User: How can a minibinder cover a largely helical surface where greasy side chains lie among polar and charged ones? The target is a putative pterin-4-alpha-carbinolamine dehydratase from Bacteroidota.

Target sequence: MKIYDKTTAQSLLAELKDWIFENDGIEKKFEFKNFNQALAFIVQVGLLAETKNHHPELYNIYNKVSIRLSTHDAKGVTDKDFDLAKAIEKLF

Starting binder: SVEARKIVQLADAAETGLNRISGKVPLSDRVKRLFKDQIQFFYDNPDKLTLREAHRILFEFLRRLSQ

Computed backbone of the complex, before any changes:
Amino acid sequence: MKIYDKTTAQSLLAELKDWIFENDGIEKKFEFKNFNQALAFIVQVGLLAETKNHHPELYNIYNKVSIRLSTHDAKGVTDKDFDLAKAIEKLF
Amino acid sequence: SVEARKIVQLADAAETGLNRISGKVPLSDRVKRLFKDQIQFFYDNPDKLTLREAHRILFEFLRRLSQ
């Protein structure tokens, strides 16, 4: 498991649209046409995370979803966080 | 009622998400069955929950699958 400092994580985030490094994690806000599409996305993300045994922090208000990824045991951002972020982008 | 209709809409959205991800990643039959049972509970009991409670149950269900 590789742990990234802020500078390295920010360089890697350059390949992901609208993900930011914040509070030892990476985060993106998604916006959907309506609540149903947002919730369908949340279900997909949750089940995808299950297949990777790595869980995001999910927050939802109406048509907006915020996803925050970090590795609690590492107290920071790891390759697991980036792998999940990339997989999530393929769902969006 | 308005609240019951929102519960049915939540169940519809959850089922849509399950169907979409099932074609993209290999979910076990156990995971699919447990999630479908939760969705069916919402359809069968739309008057027994608030939207807030149903939303919380769904998120907790997703968290528990990873344990």

Model: It has to bury nonpolar surface without stranding polar groups away from water. Every structure here, and every gain, loss or tie, is computed rather than measured. Each variant is compared with the parent, the best design up to that point.

User: What does L10R do? L10, in binder helix 1, rests against target L39.

Model: It scores far below the parent, and no reliable binding pose emerges. A charged group probably suits this nonpolar contact poorly.

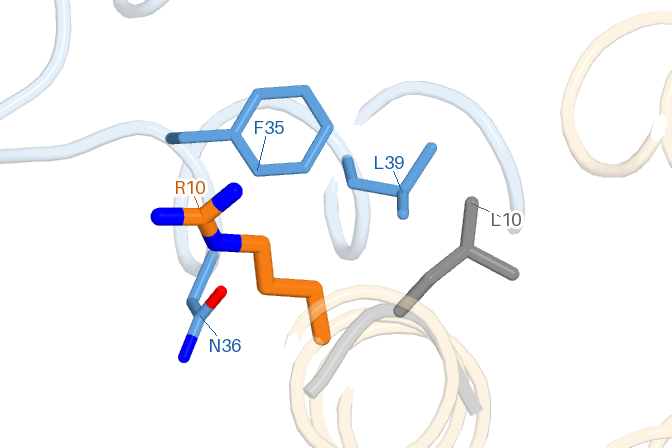
L10R overlaid on the parent's pose near target F35, N36 and L39, with the old side chain gray, the new one orange and target residues blue. The close-ups each come from a single predicted structure, whose polar contacts are dashed; only those that persist from model to model count as bonds in the text.

User: And A13R/H55Q? Binder A13 touches target N36 and L39, while binder H55 meets target F35 and hydrogen-bonds to N60.

Model: Predicted affinity is much lower, and the binder's placement is uncertain. Arginine may crowd the interface, or glutamine may replace the histidine ring poorly.

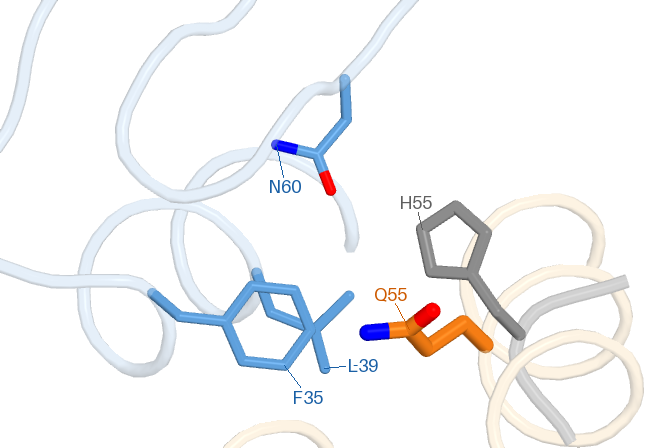
H55Q overlaid on the parent's pose, with target F35, L39 and N60.

User: What about R20Y/I21F? Both original residues contact target Q44, and I21 also reaches target L47 and L91.

Model: The pair is expected to hurt badly. No dependable complex is modelled, perhaps because the rings need more room than this patch offers.

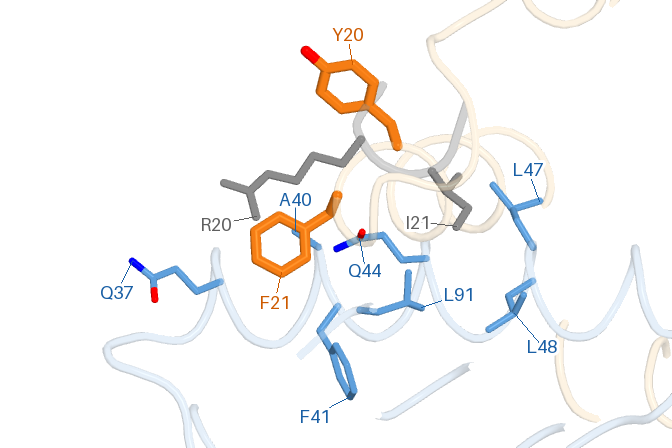
R20Y/I21F on the parent's pose, with target residues including Q44, L47 and L91.

User: How does L10E/A13M fare? Both binder positions lie against target L39, and A13 also against target N36.

Model: It greatly underperforms in silico, leaving the pose unresolved. Both charges tried at binder position 10 accompany large losses, suggesting a nonpolar preference, although methionine's bulk could contribute here.

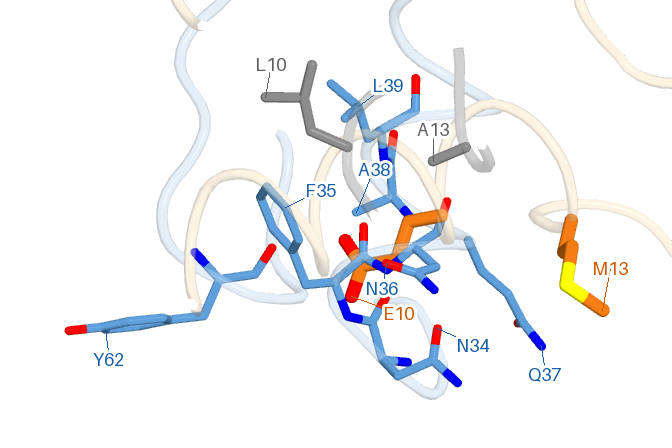
L10E/A13M on the parent's pose, near target residues including F35, N36 and L39.

User: And G17V/R20D? Binder G17 grazes target A40, V43 and Q44, and binder R20 leans on that same Q44.

Model: This variant is predicted to bind far more weakly, with no trustworthy pose. Valine may hold the helices apart, while aspartate lacks arginine's reach and reverses its charge.

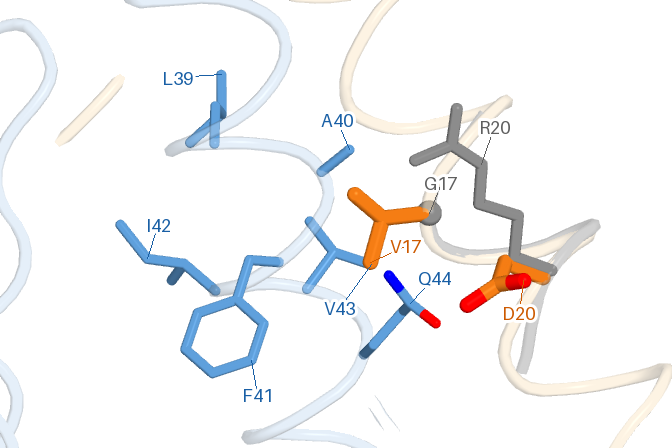
G17V/R20D on the parent's pose, facing target residues including A40, V43 and Q44.

User: What of V25E/V31K? V25, in a binder loop, contacts target T51, and V31 in helix 2 brushes target L47.

Model: It scores far below the parent and cannot be placed reliably. The added charges plausibly disrupt nonpolar packing, either on the target or within the binder.

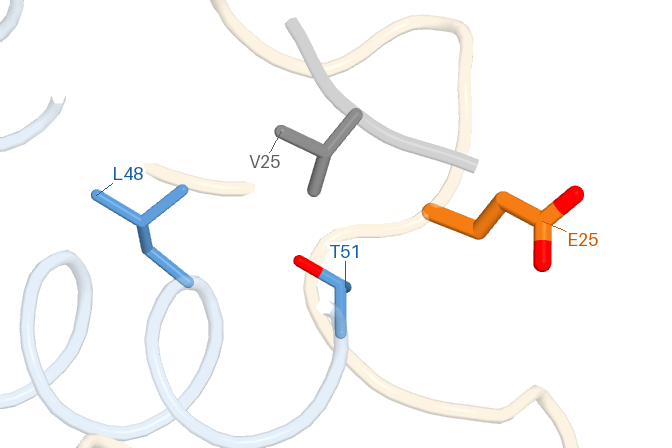
V25E on the parent's pose, beside target L48 and T51.

User: What happens with A14G/F35A? Binder F35 sits against target V43, which binder A14 only skims.

Model: Predicted affinity is much lower, without a credible pose. Glycine may loosen helix 1 and alanine removes a ring, but this pair cannot separate their effects.

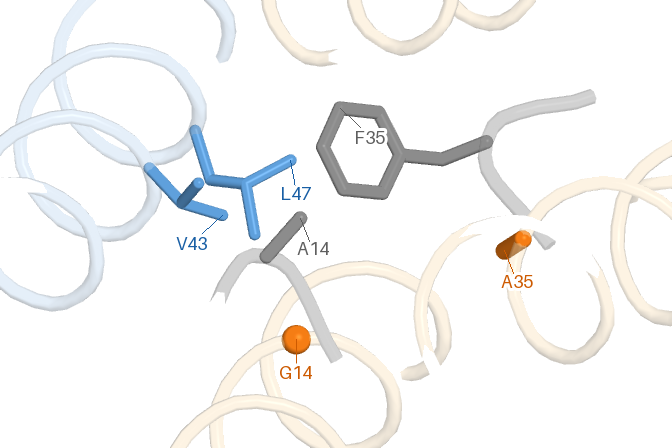
A14G/F35A with target V43 and L47.

User: And F59M? In binder helix 3, F59 contacts target I42.

Model: It is predicted to bind far more tightly and becomes the parent. Methionine keeps target I42 and adds target L58. Elsewhere, binder I21, H55 and L62 gain packing against target L48, N60 and I42, respectively. A flexible nonpolar chain probably fits between the target's helix and strand better than a rigid ring.

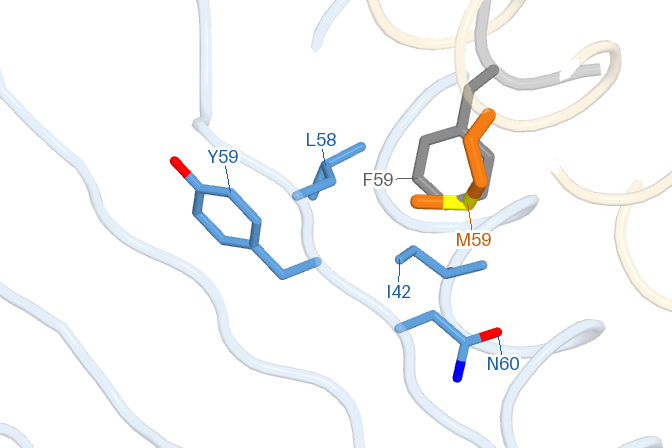
F59M with target I42, L58, Y59 and N60.

User: What about I7V/Q67K? Neither original residue touches the target consistently.

Model: It outperforms the parent in silico, so both edits carry forward. Binder K67 lightly touches target H55, V7 makes no stable contact, and binder I21 loses target L48. These contacts do not explain the gain.

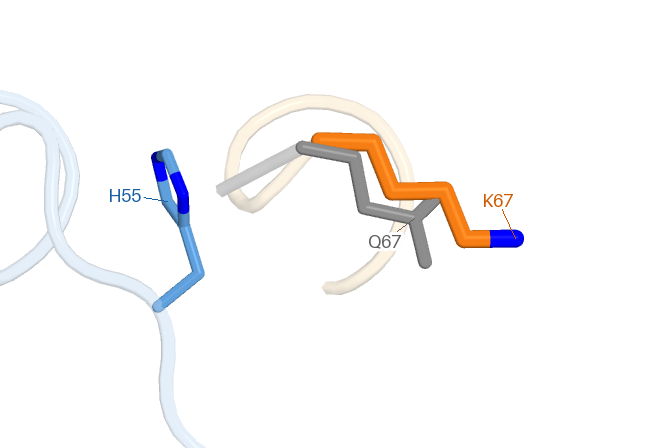
Q67K beside target H55.

User: How about Q9N/H55M? Binder Q9 grazes target N36, and binder H55 nestles against target F35 and N60, hydrogen-bonding to the latter.

Model: It is expected to hurt greatly. Binder N9 still grazes target N36, but M55 shifts to target L39. Among other rearrangements, binder L18, V31 and M59 lose target L47, E50 and N60, respectively. The missing histidine hydrogen bond is a likely cause, though H55M is not tested alone.

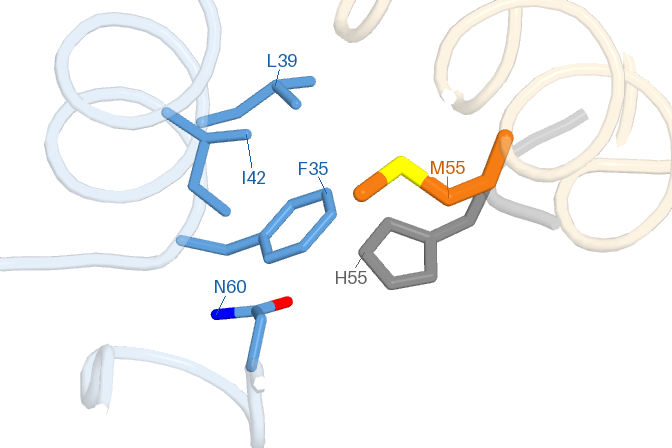
H55M with target F35, L39, I42 and N60.

User: And M59Y/L65M? Binder M59 contacts target I42, L58 and N60, while binder L65 skims target L47, E50 and H55.

Model: The variant scores far below the parent. Binder M65 settles on target L47, but the new tyrosine finds no lasting contact, and binder H55 loses its hold on target N60. This again suggests that a ring fits position 59 poorly.

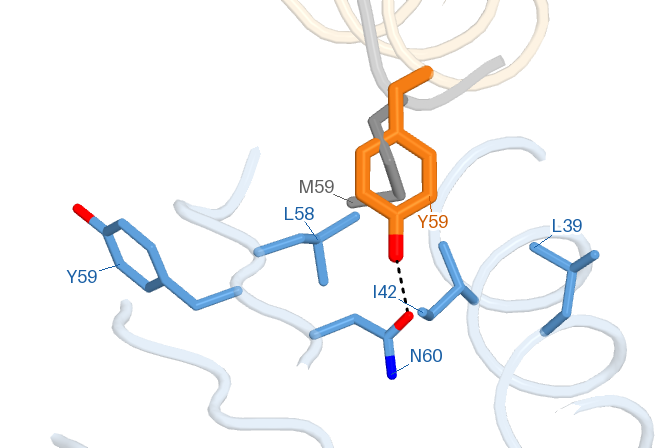
M59Y with target L39, I42, L58, Y59 and N60.

User: What does I21H/V25S do? Binder I21 lies against target Q44, L47 and L91, and binder V25 against target T51.

Model: Predicted affinity is far lower, and no convincing complex appears. Both replacements are more polar, which probably weakens the hydrophobic cover over this end of the target helix.

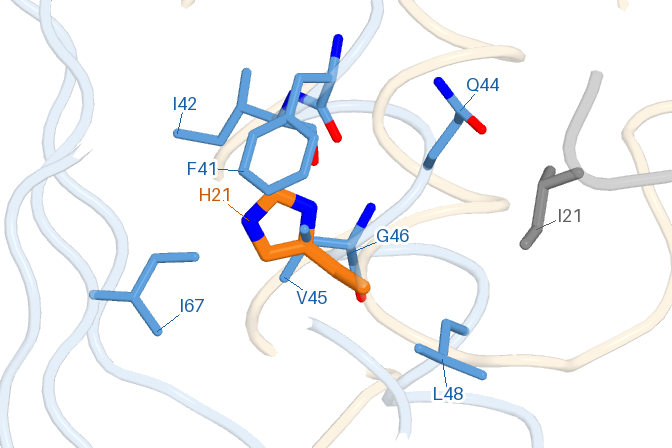
I21H on the parent's pose, near target residues including Q44, G46 and L48.

User: And G17Y/L58F? Binder G17 lightly contacts target A40, V43 and Q44, and binder L58 meets target L39.

Model: It underperforms severely in silico, with its placement uncertain. Both larger residues tried at position 17 accompany losses, hinting at tight space, but each comes with a second edit.

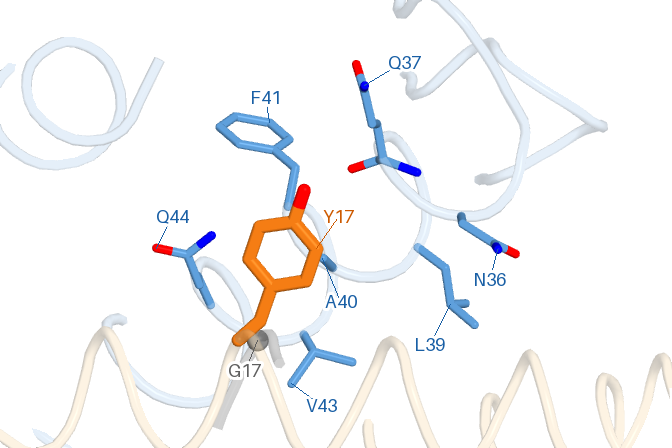
G17Y on the parent's pose, facing target residues including A40, V43 and Q44.

User: What about S66A/K67Q? Binder S66 touches target H55 and makes a backbone hydrogen bond to it, while binder K67 just brushes it.

Model: It scores about level with the parent, which is retained. Binder A66 preserves both interactions, and Q67 has no persistent contact. The serine hydroxyl seems dispensable, presumably because the bond uses the backbone.

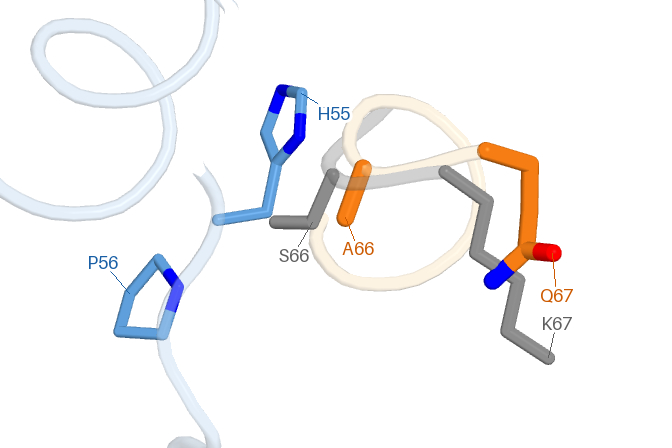
S66A/K67Q with target H55 and P56.

User: How does F35A/E53Q fare? Binder F35 now rests on target V43 and L47, and binder E53 has no regular target contact.

Model: Predicted affinity is higher, making this the parent. Binder A35 only grazes target L47, and Q53 stays off the interface. Binder L51 gains target F35, binder L65 gains target E50, and binder L58 moves from target L39 to V43, while binder V25 leaves target T51. Removing the ring may let helix 3 reseat, or removing the charge may help. The earlier A14G/F35A loss may therefore reflect the glycine or the different parent.

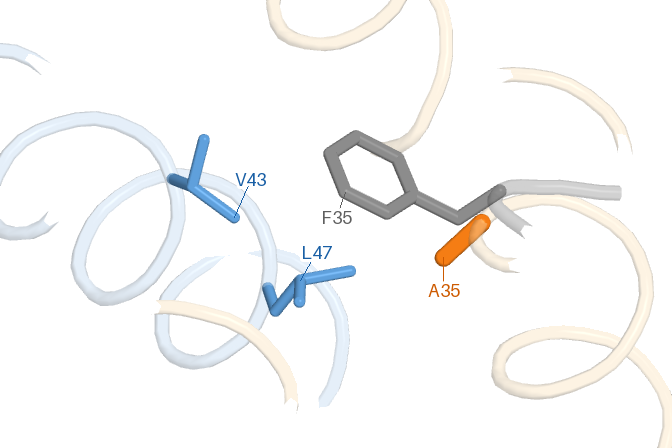
F35A with target V43 and L47.

User: And K24L/M59Q? Binder K24 skims target Q44 and L91, while binder M59 contacts target I42, L58, Y59 and N60.

Model: It is predicted to bind much more weakly, with no reliable pose. Glutamine resembles methionine in size, so its polarity is a plausible cause, although K24L may contribute.

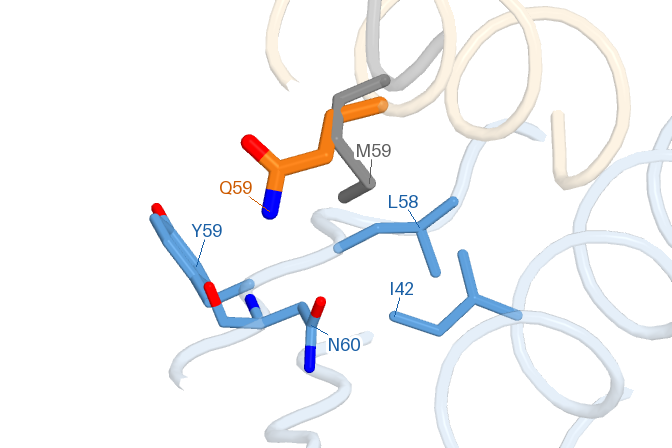
M59Q on the parent's pose, with target I42, L58, Y59 and N60.

User: Which design ranks highest overall?

Model: The one carrying I7V/F35A/E53Q/F59M/Q67K, which scores far above the start and has a confidently modelled interface.

Its sequence: SVEARKVVQLADAAETGLNRISGKVPLSDRVKRLAKDQIQFFYDNPDKLTLRQAHRILMEFLRRLSK

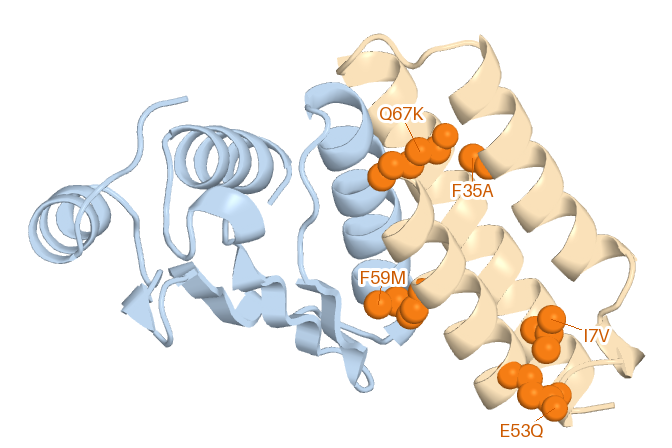
The whole final complex, with the target pale blue, the binder pale orange and side chains that differ from the start as orange spheres.

User: What does this target want from a binder?

Model: The predictions favor nonpolar cover along the target helix, supplied mainly by binder helices 1 and 3. Binder L10 and A13 cover target L39, binder L58 and L62 cover target V43, and binder L18, I21 and L27 cover target L47. The clearest preference is flexible, nonpolar methionine at binder position 59, bridging target I42 and the neighboring strand.

Hydrogen bonds border this patch: binder H55 to target N60, binder R63 to the backbone of target L58, and the binder's terminal backbone to target H55. Small residues appear preferable at binder positions 13 and 17, and alanine suffices at 35 and 66.

The predictions disfavor charge at binder position 10. On the less direct evidence of paired edits, they also disfavor glycine at 14, rings at 21, tyrosine or glutamine at 59, and replacing the histidine at 55.